# Fitting a minibinder to an archaeal HEAT repeat protein

An arginine sits in the thick of this site, where residues from two binder helices meet it. It belongs to the target, a HEAT repeat domain-containing protein from Archaea, and the binder is a 90-residue minibinder. Every structure and every effect on binding here comes from computer prediction, not from measurement.

Target sequence: MIPEERIRTFHEMEKRYRMRDVEYFKKLTKHPDMTIRARATCILAEIGGRECIPVLAEVLLKDENPIVRHEASYSLGQLGFKDAIPYLVESVLNDPHFIVRHESAIALGVIGRKEAEEALMKALEDESQEVRDSALIALSNIAYCEQLFSGELDEEKLAFAKKTGG

Starting binder: MKKSTKARIRAFNRKLKKKKKFSKDEVFEAVDIVMDALDDIFEDDGDDDDFALLREFLEIVESLLERNEDVEETSSSGHFLRVFARRFLR

Backbone model:
């Protein structure tokens, strides 16, 4: 893609971002320019919601470019819904590129749910040290989140729960 | 990494070192450069010099974004660069 065409698209993306035009960015995840796909993927995590998970999962599992897949893992983690866990598990175990597997492990830790634990245990045996380190951190975060949800909370969280009627 | 991409990074680094303001067009060009550099590295395995050059670029970009917080707050491109640089540099 010529630089000028990319720059024109960047300007339109800024306009649509300010409008919070989620459907525009969903379409841009199919753009031939990997830079535009990567940016659209990240923007969906900022302005989209749970409904973006299917589009982001398709990017994660099918995009030809590992940088774009990496950004999809990040975006799914930022959204934070457990619905993304099966897709991130597929990615952390099977993506051919370690940078995507590493980011998928981080994203599973950000979501912080026990459902990812088995896959992250397997990732501790990954050929990549980056992936192994990320899996360990993610497992630690899941254990911390389980303590918070089981009632082993700091005082701030406990006070909030009492306020809402517990 | 392609010779043309390396030359582009070096030229932008020299330009950015002297700058205190980070214009919108410069933010767009920075996004374009970093993505092309990464695509080159993943396609044709980067060496230590390639990663050092990219690291220098991202450190300069992050420093400029910190001095120009309005760019990050009002620009999806500025926000993207800052988040990406921090993830890459950690």
């Amino acid at each position: 893609m010529i630089p000028e065409e990319r720059i024109r698209t960047f300007h339109e993306m800024e306009k649509r971002y300010r409008m919070r035009d989620v459907e525009y960015f969903k379409k841009l995840t199919k753009h031939p320019d990997m830079t535009i796909r990567a940016r659209a993927t990240c923007i969906l995590a900022e302005i989209g919601g749970r409904e973006c998970i299917p589009v982001l999962a398709e990017v994660l599992l099918k995009d030809e470019n590992p940088i774009v897949r990496h950004e999809a893992s990040y975006s799914l983690g930022q959204l934070g819904f457990k619905d993304a866990i099966p897709y991130l598990v597929e990615s952390v175990l099977n993506d051919p590129h370690f940078i995507v597997r590493h980011e998928s492990a981080i994203a599973l830790g950000v979501i912080g749910r026990k459902e990812a634990e088995e896959a992250l245990m397997k990732a501790l045996e990954d050929e990549s040290q980056e992936v192994r380190d990320s899996a360990l951190i993610a497992l630690s975060n899941i254990a911390y989140c389980e303590q918070l949800f089981s009632g082993e909370l700091d005082e701030e969280k406990l006070a909030f729960a009492k306020k809402t009627g517990g | 990494m392609k010779k043309s991409t390396k030359a582009r990074i070096r030229a932008f680094n020299r330009k950015l070192k002297k700058k205190k303001k980070f214009s919108k067009d410069e933010v767009f060009e920075a996004v374009d450069i970093v993505m092309d550099a990464l695509d080159d590295i993943f396609e044709d395995d980067g060496d230590d010099d390639d990663f050092a050059l990219l690291r220098e670029f991202l450190e300069i970009v992050e420093s400029l974004l910190e001095r120009n917080e309005d760019v990050e707050e009002t620009s999806s491109s500025g926000h993207f660069l800052r988040v990406f640089a921090r993830r890459f540099l950690r």

The arginine is target R39. Binder helix 2 runs from target R6 and F10 to the patch around P66, I67 and I99, while helix 4 runs from target E14 to H70 and Y74. Each mutant is made from the working design, the best so far, and compared with it. Replacements are always in the binder and come in pairs, so explanations are inferences.

## Hydrophobic contacts of helix 2

Q: Is F42I/R87G a predicted upgrade?

A: No, a downgrade. On helix 2, F42 packs against target P66, I67 and I99; isoleucine trades I99 for H97. On helix 4, glycine gives up R87's hydrogen bond to target H70, salt bridge to E71 and packing on Y74. It also favors helices less. Either replacement could be responsible.

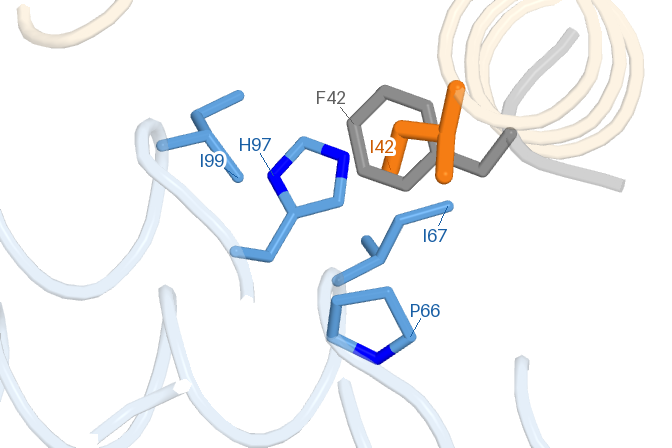
F42I beside target P66, I67, H97 and I99, with the old side chain gray, the new one orange and target residues blue. Each close-up shows one of several predicted models, with close polar atoms joined by dashes; some don't hold up in repeat predictions, and the text doesn't count them.

Q: Is D25E/F28L modelled as a stronger or weaker binder than the working design?

A: Weaker. Both positions lie on helix 2. D25 only grazes target H11, and glutamate finds no lasting partner. F28 spreads across target F10, H11 and E14, whereas leucine reaches just I7 and F10. The broad ring probably covers this surface better.

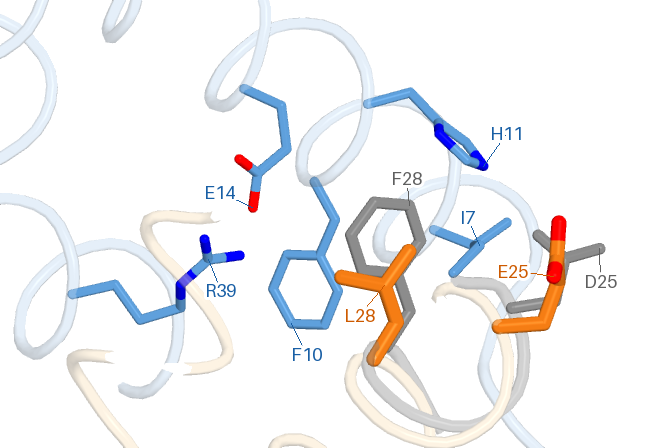
F28L and D25E near target I7, F10, H11 and E14.

## The polar rim

Q: Does E43V/H79K raise, lower or preserve predicted binding?

A: It raises it, and both replacements are carried forward. On helix 2, E43 has no steady partner, but valine packs against target P66. On helix 4, H79 merely rests against target E46, while the longer, positive lysine forms a salt bridge with it and a hydrogen bond to Y17. These gains seem to outweigh the loss of binder R87's bond to target H70.

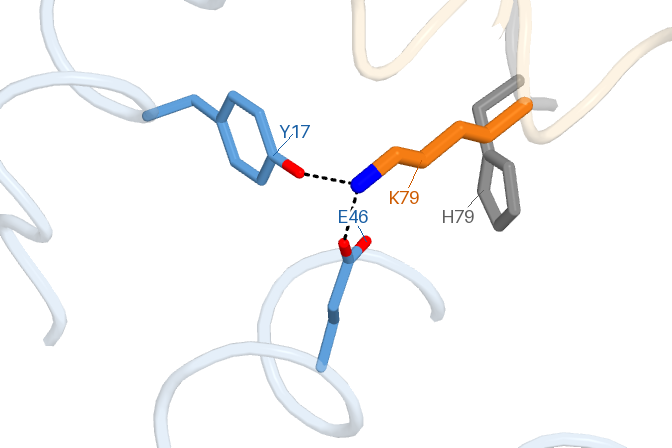
H79K with target Y17 and E46.

Q: By your best estimate, does D32S/D39N strengthen, weaken or preserve binding?

A: It strengthens it, by the computed estimate, and this mutant becomes the working design. Serine swaps D32's salt bridge with target R6 for a hydrogen bond. Asparagine keeps D39's bond to target N65 but not its packing on M34. Binder S75 also gains a bond to target E14. The contacts do not clearly explain the result, though removing charges from helix 2 may reduce the cost of shedding water.

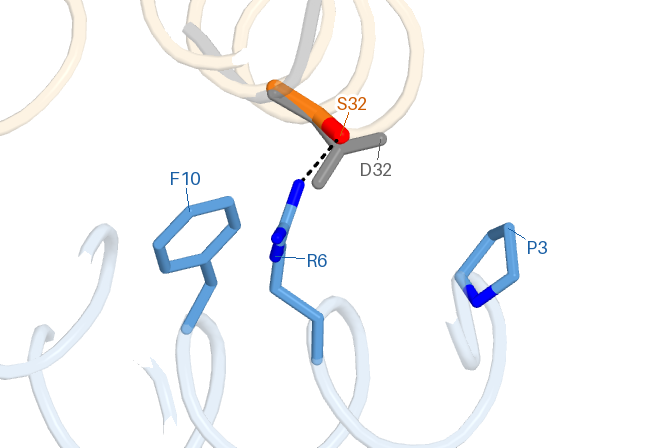
D32S near target P3, R6 and F10.

## Aromatic residues on both helices

Q: Does D36M/F80G come out as an upgrade in the prediction?

A: No, a downgrade. Methionine cannot keep the salt bridge from D36, on helix 2, to target R6, and binder S32 loses its bond to R6 too. On helix 4, F80 lies against target R39 and C42, while glycine scarcely reaches R39. Both the charge pair and the packing are plausible losses.

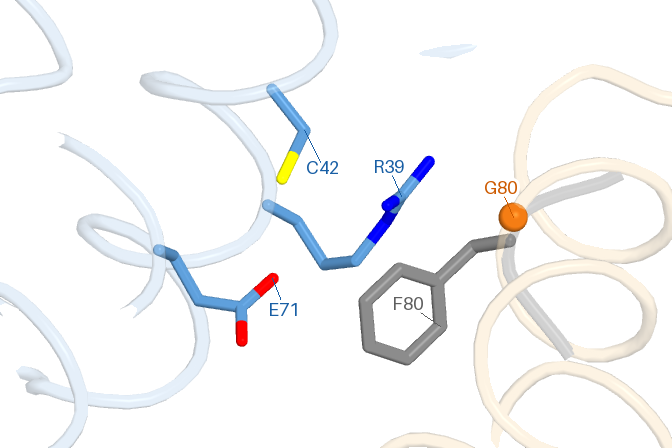
F80G beside target R39, C42 and E71.

Q: Should F28Y/F80M bind more strongly or more weakly than the working design?

A: More weakly, according to the model. Tyrosine keeps F28's contacts with target I7, F10 and H11 but loses E14. Methionine retains F80's contact with target R39 but not C42. Binder S75 and S77 also lose hydrogen bonds to E14, which new contacts with target R18 and E71 apparently fail to offset.

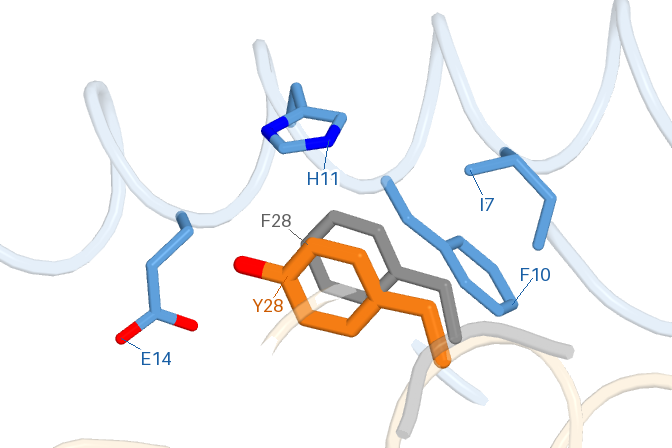
F28Y against target I7, F10, H11 and E14.

Q: Is F28L/F42D expected to raise, lower or preserve binding?

A: To lower it. Leucine again covers less than F28, touching only target F10 and H11. F42 now packs on target I67, H97, F98 and I99, whereas aspartate offers just a hydrogen bond to H97. Binder V43 also leaves target P66. A short, charged side chain is probably ill suited to this largely hydrophobic patch.

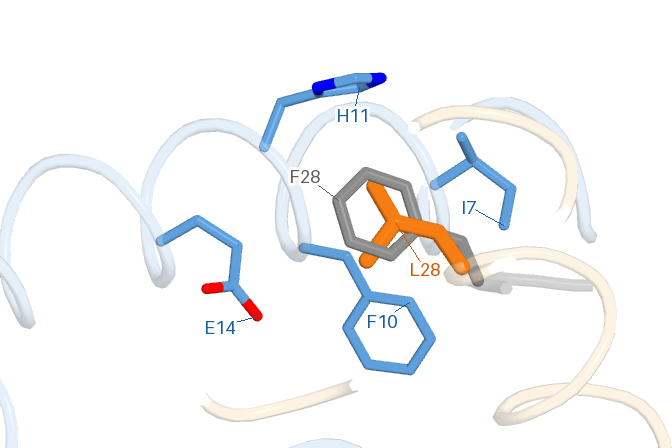
F28L against target I7, F10, H11 and E14.

Q: What is your estimate for V71M/F88Y: is binding strengthened, weakened or preserved?

A: Strengthened, as predicted here, so both replacements stay. Neither V71 nor F88, both on helix 4, has a steady target contact, and M71 makes none either. Y88, however, packs on target I67, H70 and E71 and hydrogen bonds to the last two, while binder F84 settles against target C42 and Y74. The added hydroxyl suits these polar neighbors and is the likelier cause, although it is not tested alone.

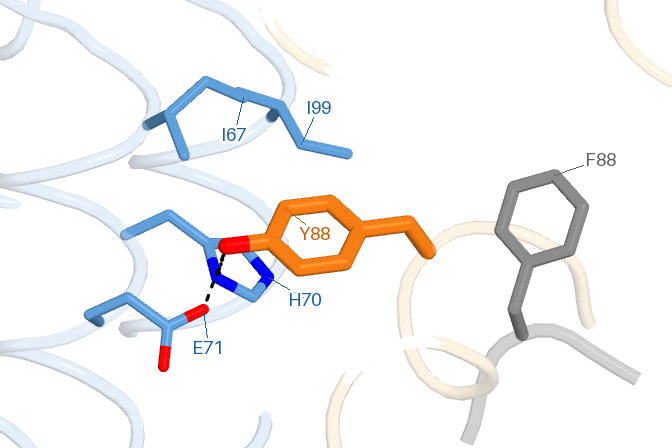
F88Y among target I67, H70, E71 and I99.

## Helix 4 and the contacts opposite it

Q: Is S77R/F80V an upgrade, as modelled?

A: No, a downgrade. S77 hydrogen bonds to target E14 through both backbone and side chain. Arginine instead packs on target R39, C42 and I43 and pairs with E46, while valine at 80 trades R39 for C42 and Y74. The binder shifts, and its S76 loses a bond to E14. The new contacts may not repay the disturbance around that glutamate.

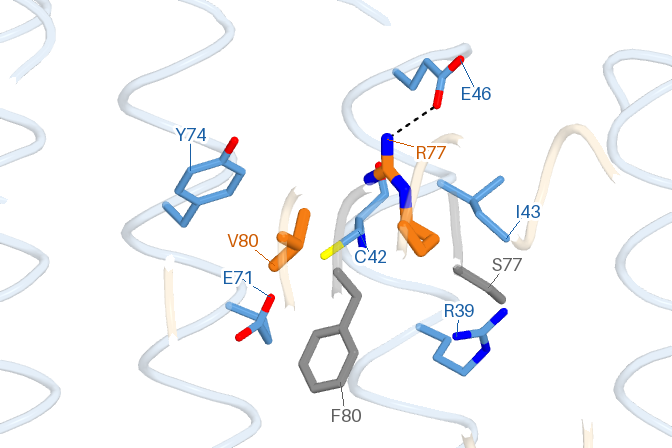
S77R and F80V near target R39, C42, I43, E46 and Y74, with the old binder laid onto the new pose.

Q: Is K24S/Y88N a stronger or weaker predicted binder than the working design?

A: Weaker. K24, on helix 2, rests on target H11, and serine loses that contact. Asparagine keeps none of Y88's packing or hydrogen bonds, and binder F84 leaves target C42 and Y74. Polarity alone seems insufficient at 88; tyrosine probably supplies the necessary reach as well.

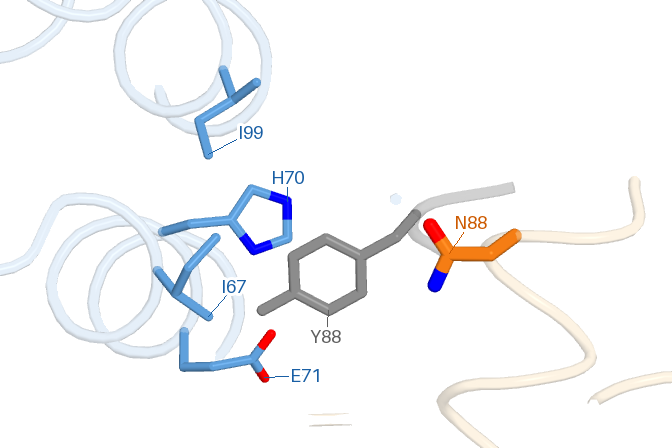
Y88N near target I67, H70, E71 and I99.

Q: Does F80W/F84M raise, lower or preserve computed binding?

A: It roughly preserves it, and the working design is unchanged. Tryptophan keeps F80's contact with target R39 and adds C42. Methionine drops F84's packing on target C42 and Y74, and binder Y88 loses its bond to target H70. The larger ring at 80, with new packing by binder M35, may compensate.

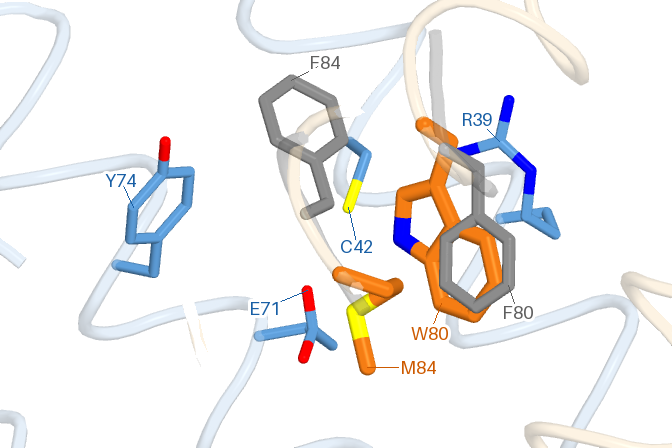
F80W and F84M beside target R39, C42, E71 and Y74.

Q: Would you estimate that D36P/N39S strengthens, weakens or preserves binding?

A: It weakens it greatly, by the model's estimate. Proline loses D36's salt bridge to target R6 and only brushes M34 and T35. Serine keeps N39's bond to target N65 but loses its packing on M34. Proline lacks the backbone NH that a helix needs, so strain in helix 2 may account for the size of the drop.

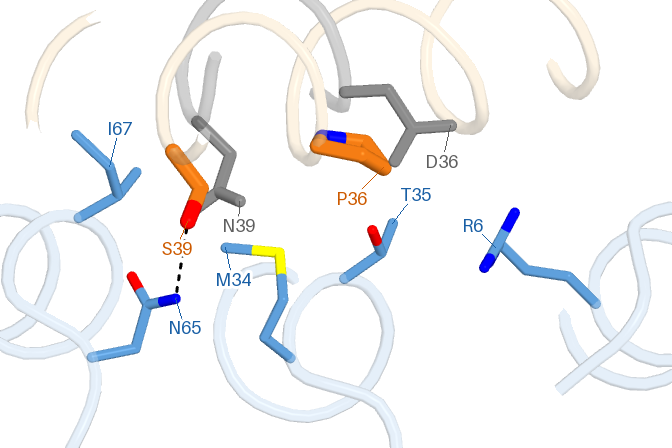
N39S and D36P near target R6, M34, T35 and N65.

Q: Do the predictions make S77G/K79R an upgrade?

A: No, a downgrade. Glycine loses S77's hydrogen bonds to target E14, while arginine keeps K79's salt bridge to target E46. Binder F84 also loses its packing. With the charge pair intact, the missing serine is the likelier cause.

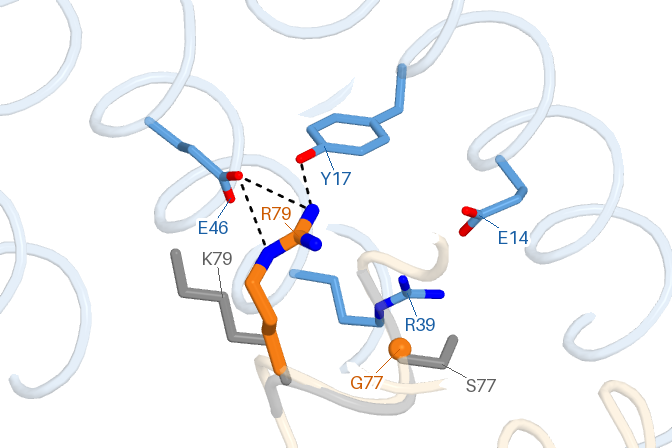
S77G and K79R with target E14, Y17, R39 and E46.

## Along helix 2

Q: Is V31W/F42Y expected to be stronger or weaker than the working design?

A: Weaker. Tryptophan touches the same target residues as V31, F10 and R39. Tyrosine keeps F42's contacts and adds target F98. These changes do not themselves explain the decline, but binder S76 and F80 both lose contacts with R39, suggesting that tryptophan crowds the arginine.

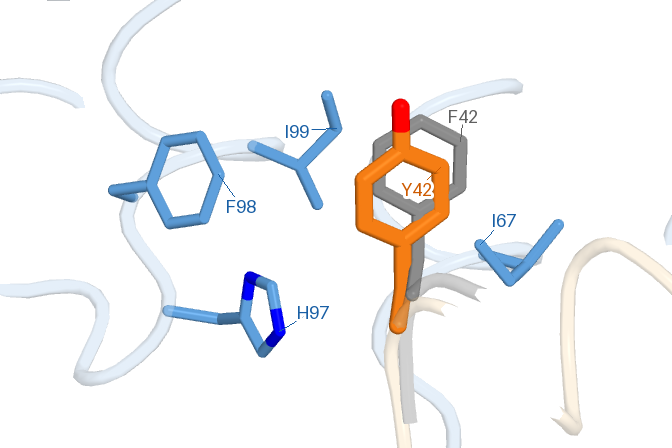
F42Y among target I67, H97, F98 and I99.

Q: In the model, does K24Y/E72Y raise, lower or preserve binding?

A: It lowers it. K24 loses its contact with target H11, and E72, on helix 4, its faint touch on target R18. Neither tyrosine finds a steady partner. Binder S75, S76 and S77 gain hydrogen bonds, but F84 loses its packing, so the contacts give no clear cause.

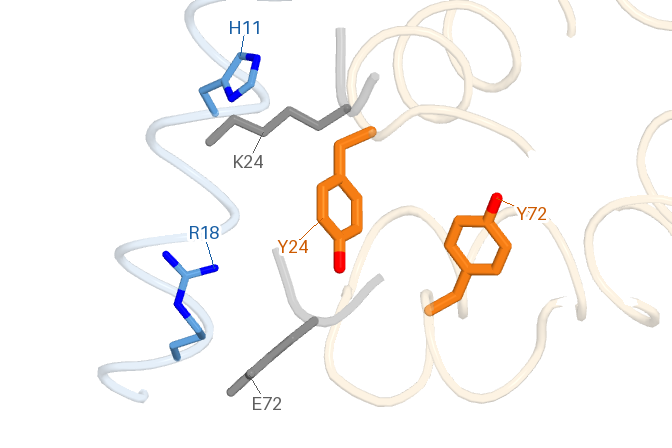
K24Y and E72Y near target H11 and R18.

Q: What is your best estimate for S32R/V43T: stronger, weaker or preserved binding?

A: Much weaker, by the computed estimate. Arginine replaces S32's hydrogen bond to target R6 with a positive charge pressed against another. Threonine, similar to V43 in size but polar, loses target P66. Binder V31 also leaves target F10. Repulsion and lost packing may both contribute.

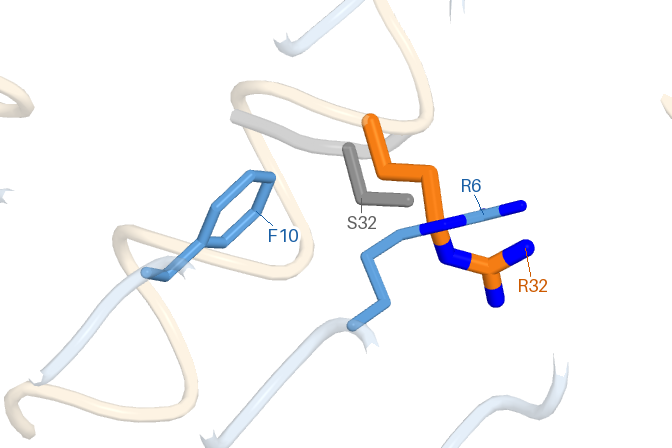
S32R beside target R6 and F10.

## What the target wants

The best design carries D32S/D39N/E43V/V71M/H79K/F88Y. It is predicted to bind far better than the starting design, with a confidently modelled interface.

Final binder: MKKSTKARIRAFNRKLKKKKKFSKDEVFEAVSIVMDALNDIFVDDGDDDDFALLREFLEIVESLLERNEDMEETSSSGKFLRVFARRYLR

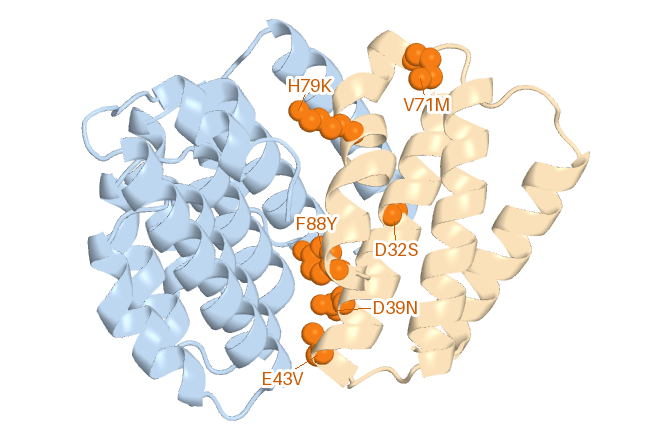
The final complex, with the target pale blue, the binder pale orange and side chains that differ from the start as orange spheres.

Along helix 2, the predictions favor phenylalanine at 28, over target F10 and H11, and at 42, against I67 and I99. They favor compact valines at 31 and 43. Target R6 is best met by a small, neutral S32 and an acidic D36, and target N65 by a neutral N39.

Along helix 4, they favor serines at 75 to 77 around target E14, lysine at 79 opposite E46, and an aromatic ring at 80 against R39. Tyrosine at 88 supplies both packing and hydrogen bonds at target H70 and E71.

The predictions argue against a positive charge at 32, proline within helix 2, glycine at contact positions, a charged residue at 42 and extra bulk at 31 or 77. Because every mutant changes two positions, these preferences rest on paired results rather than isolated tests.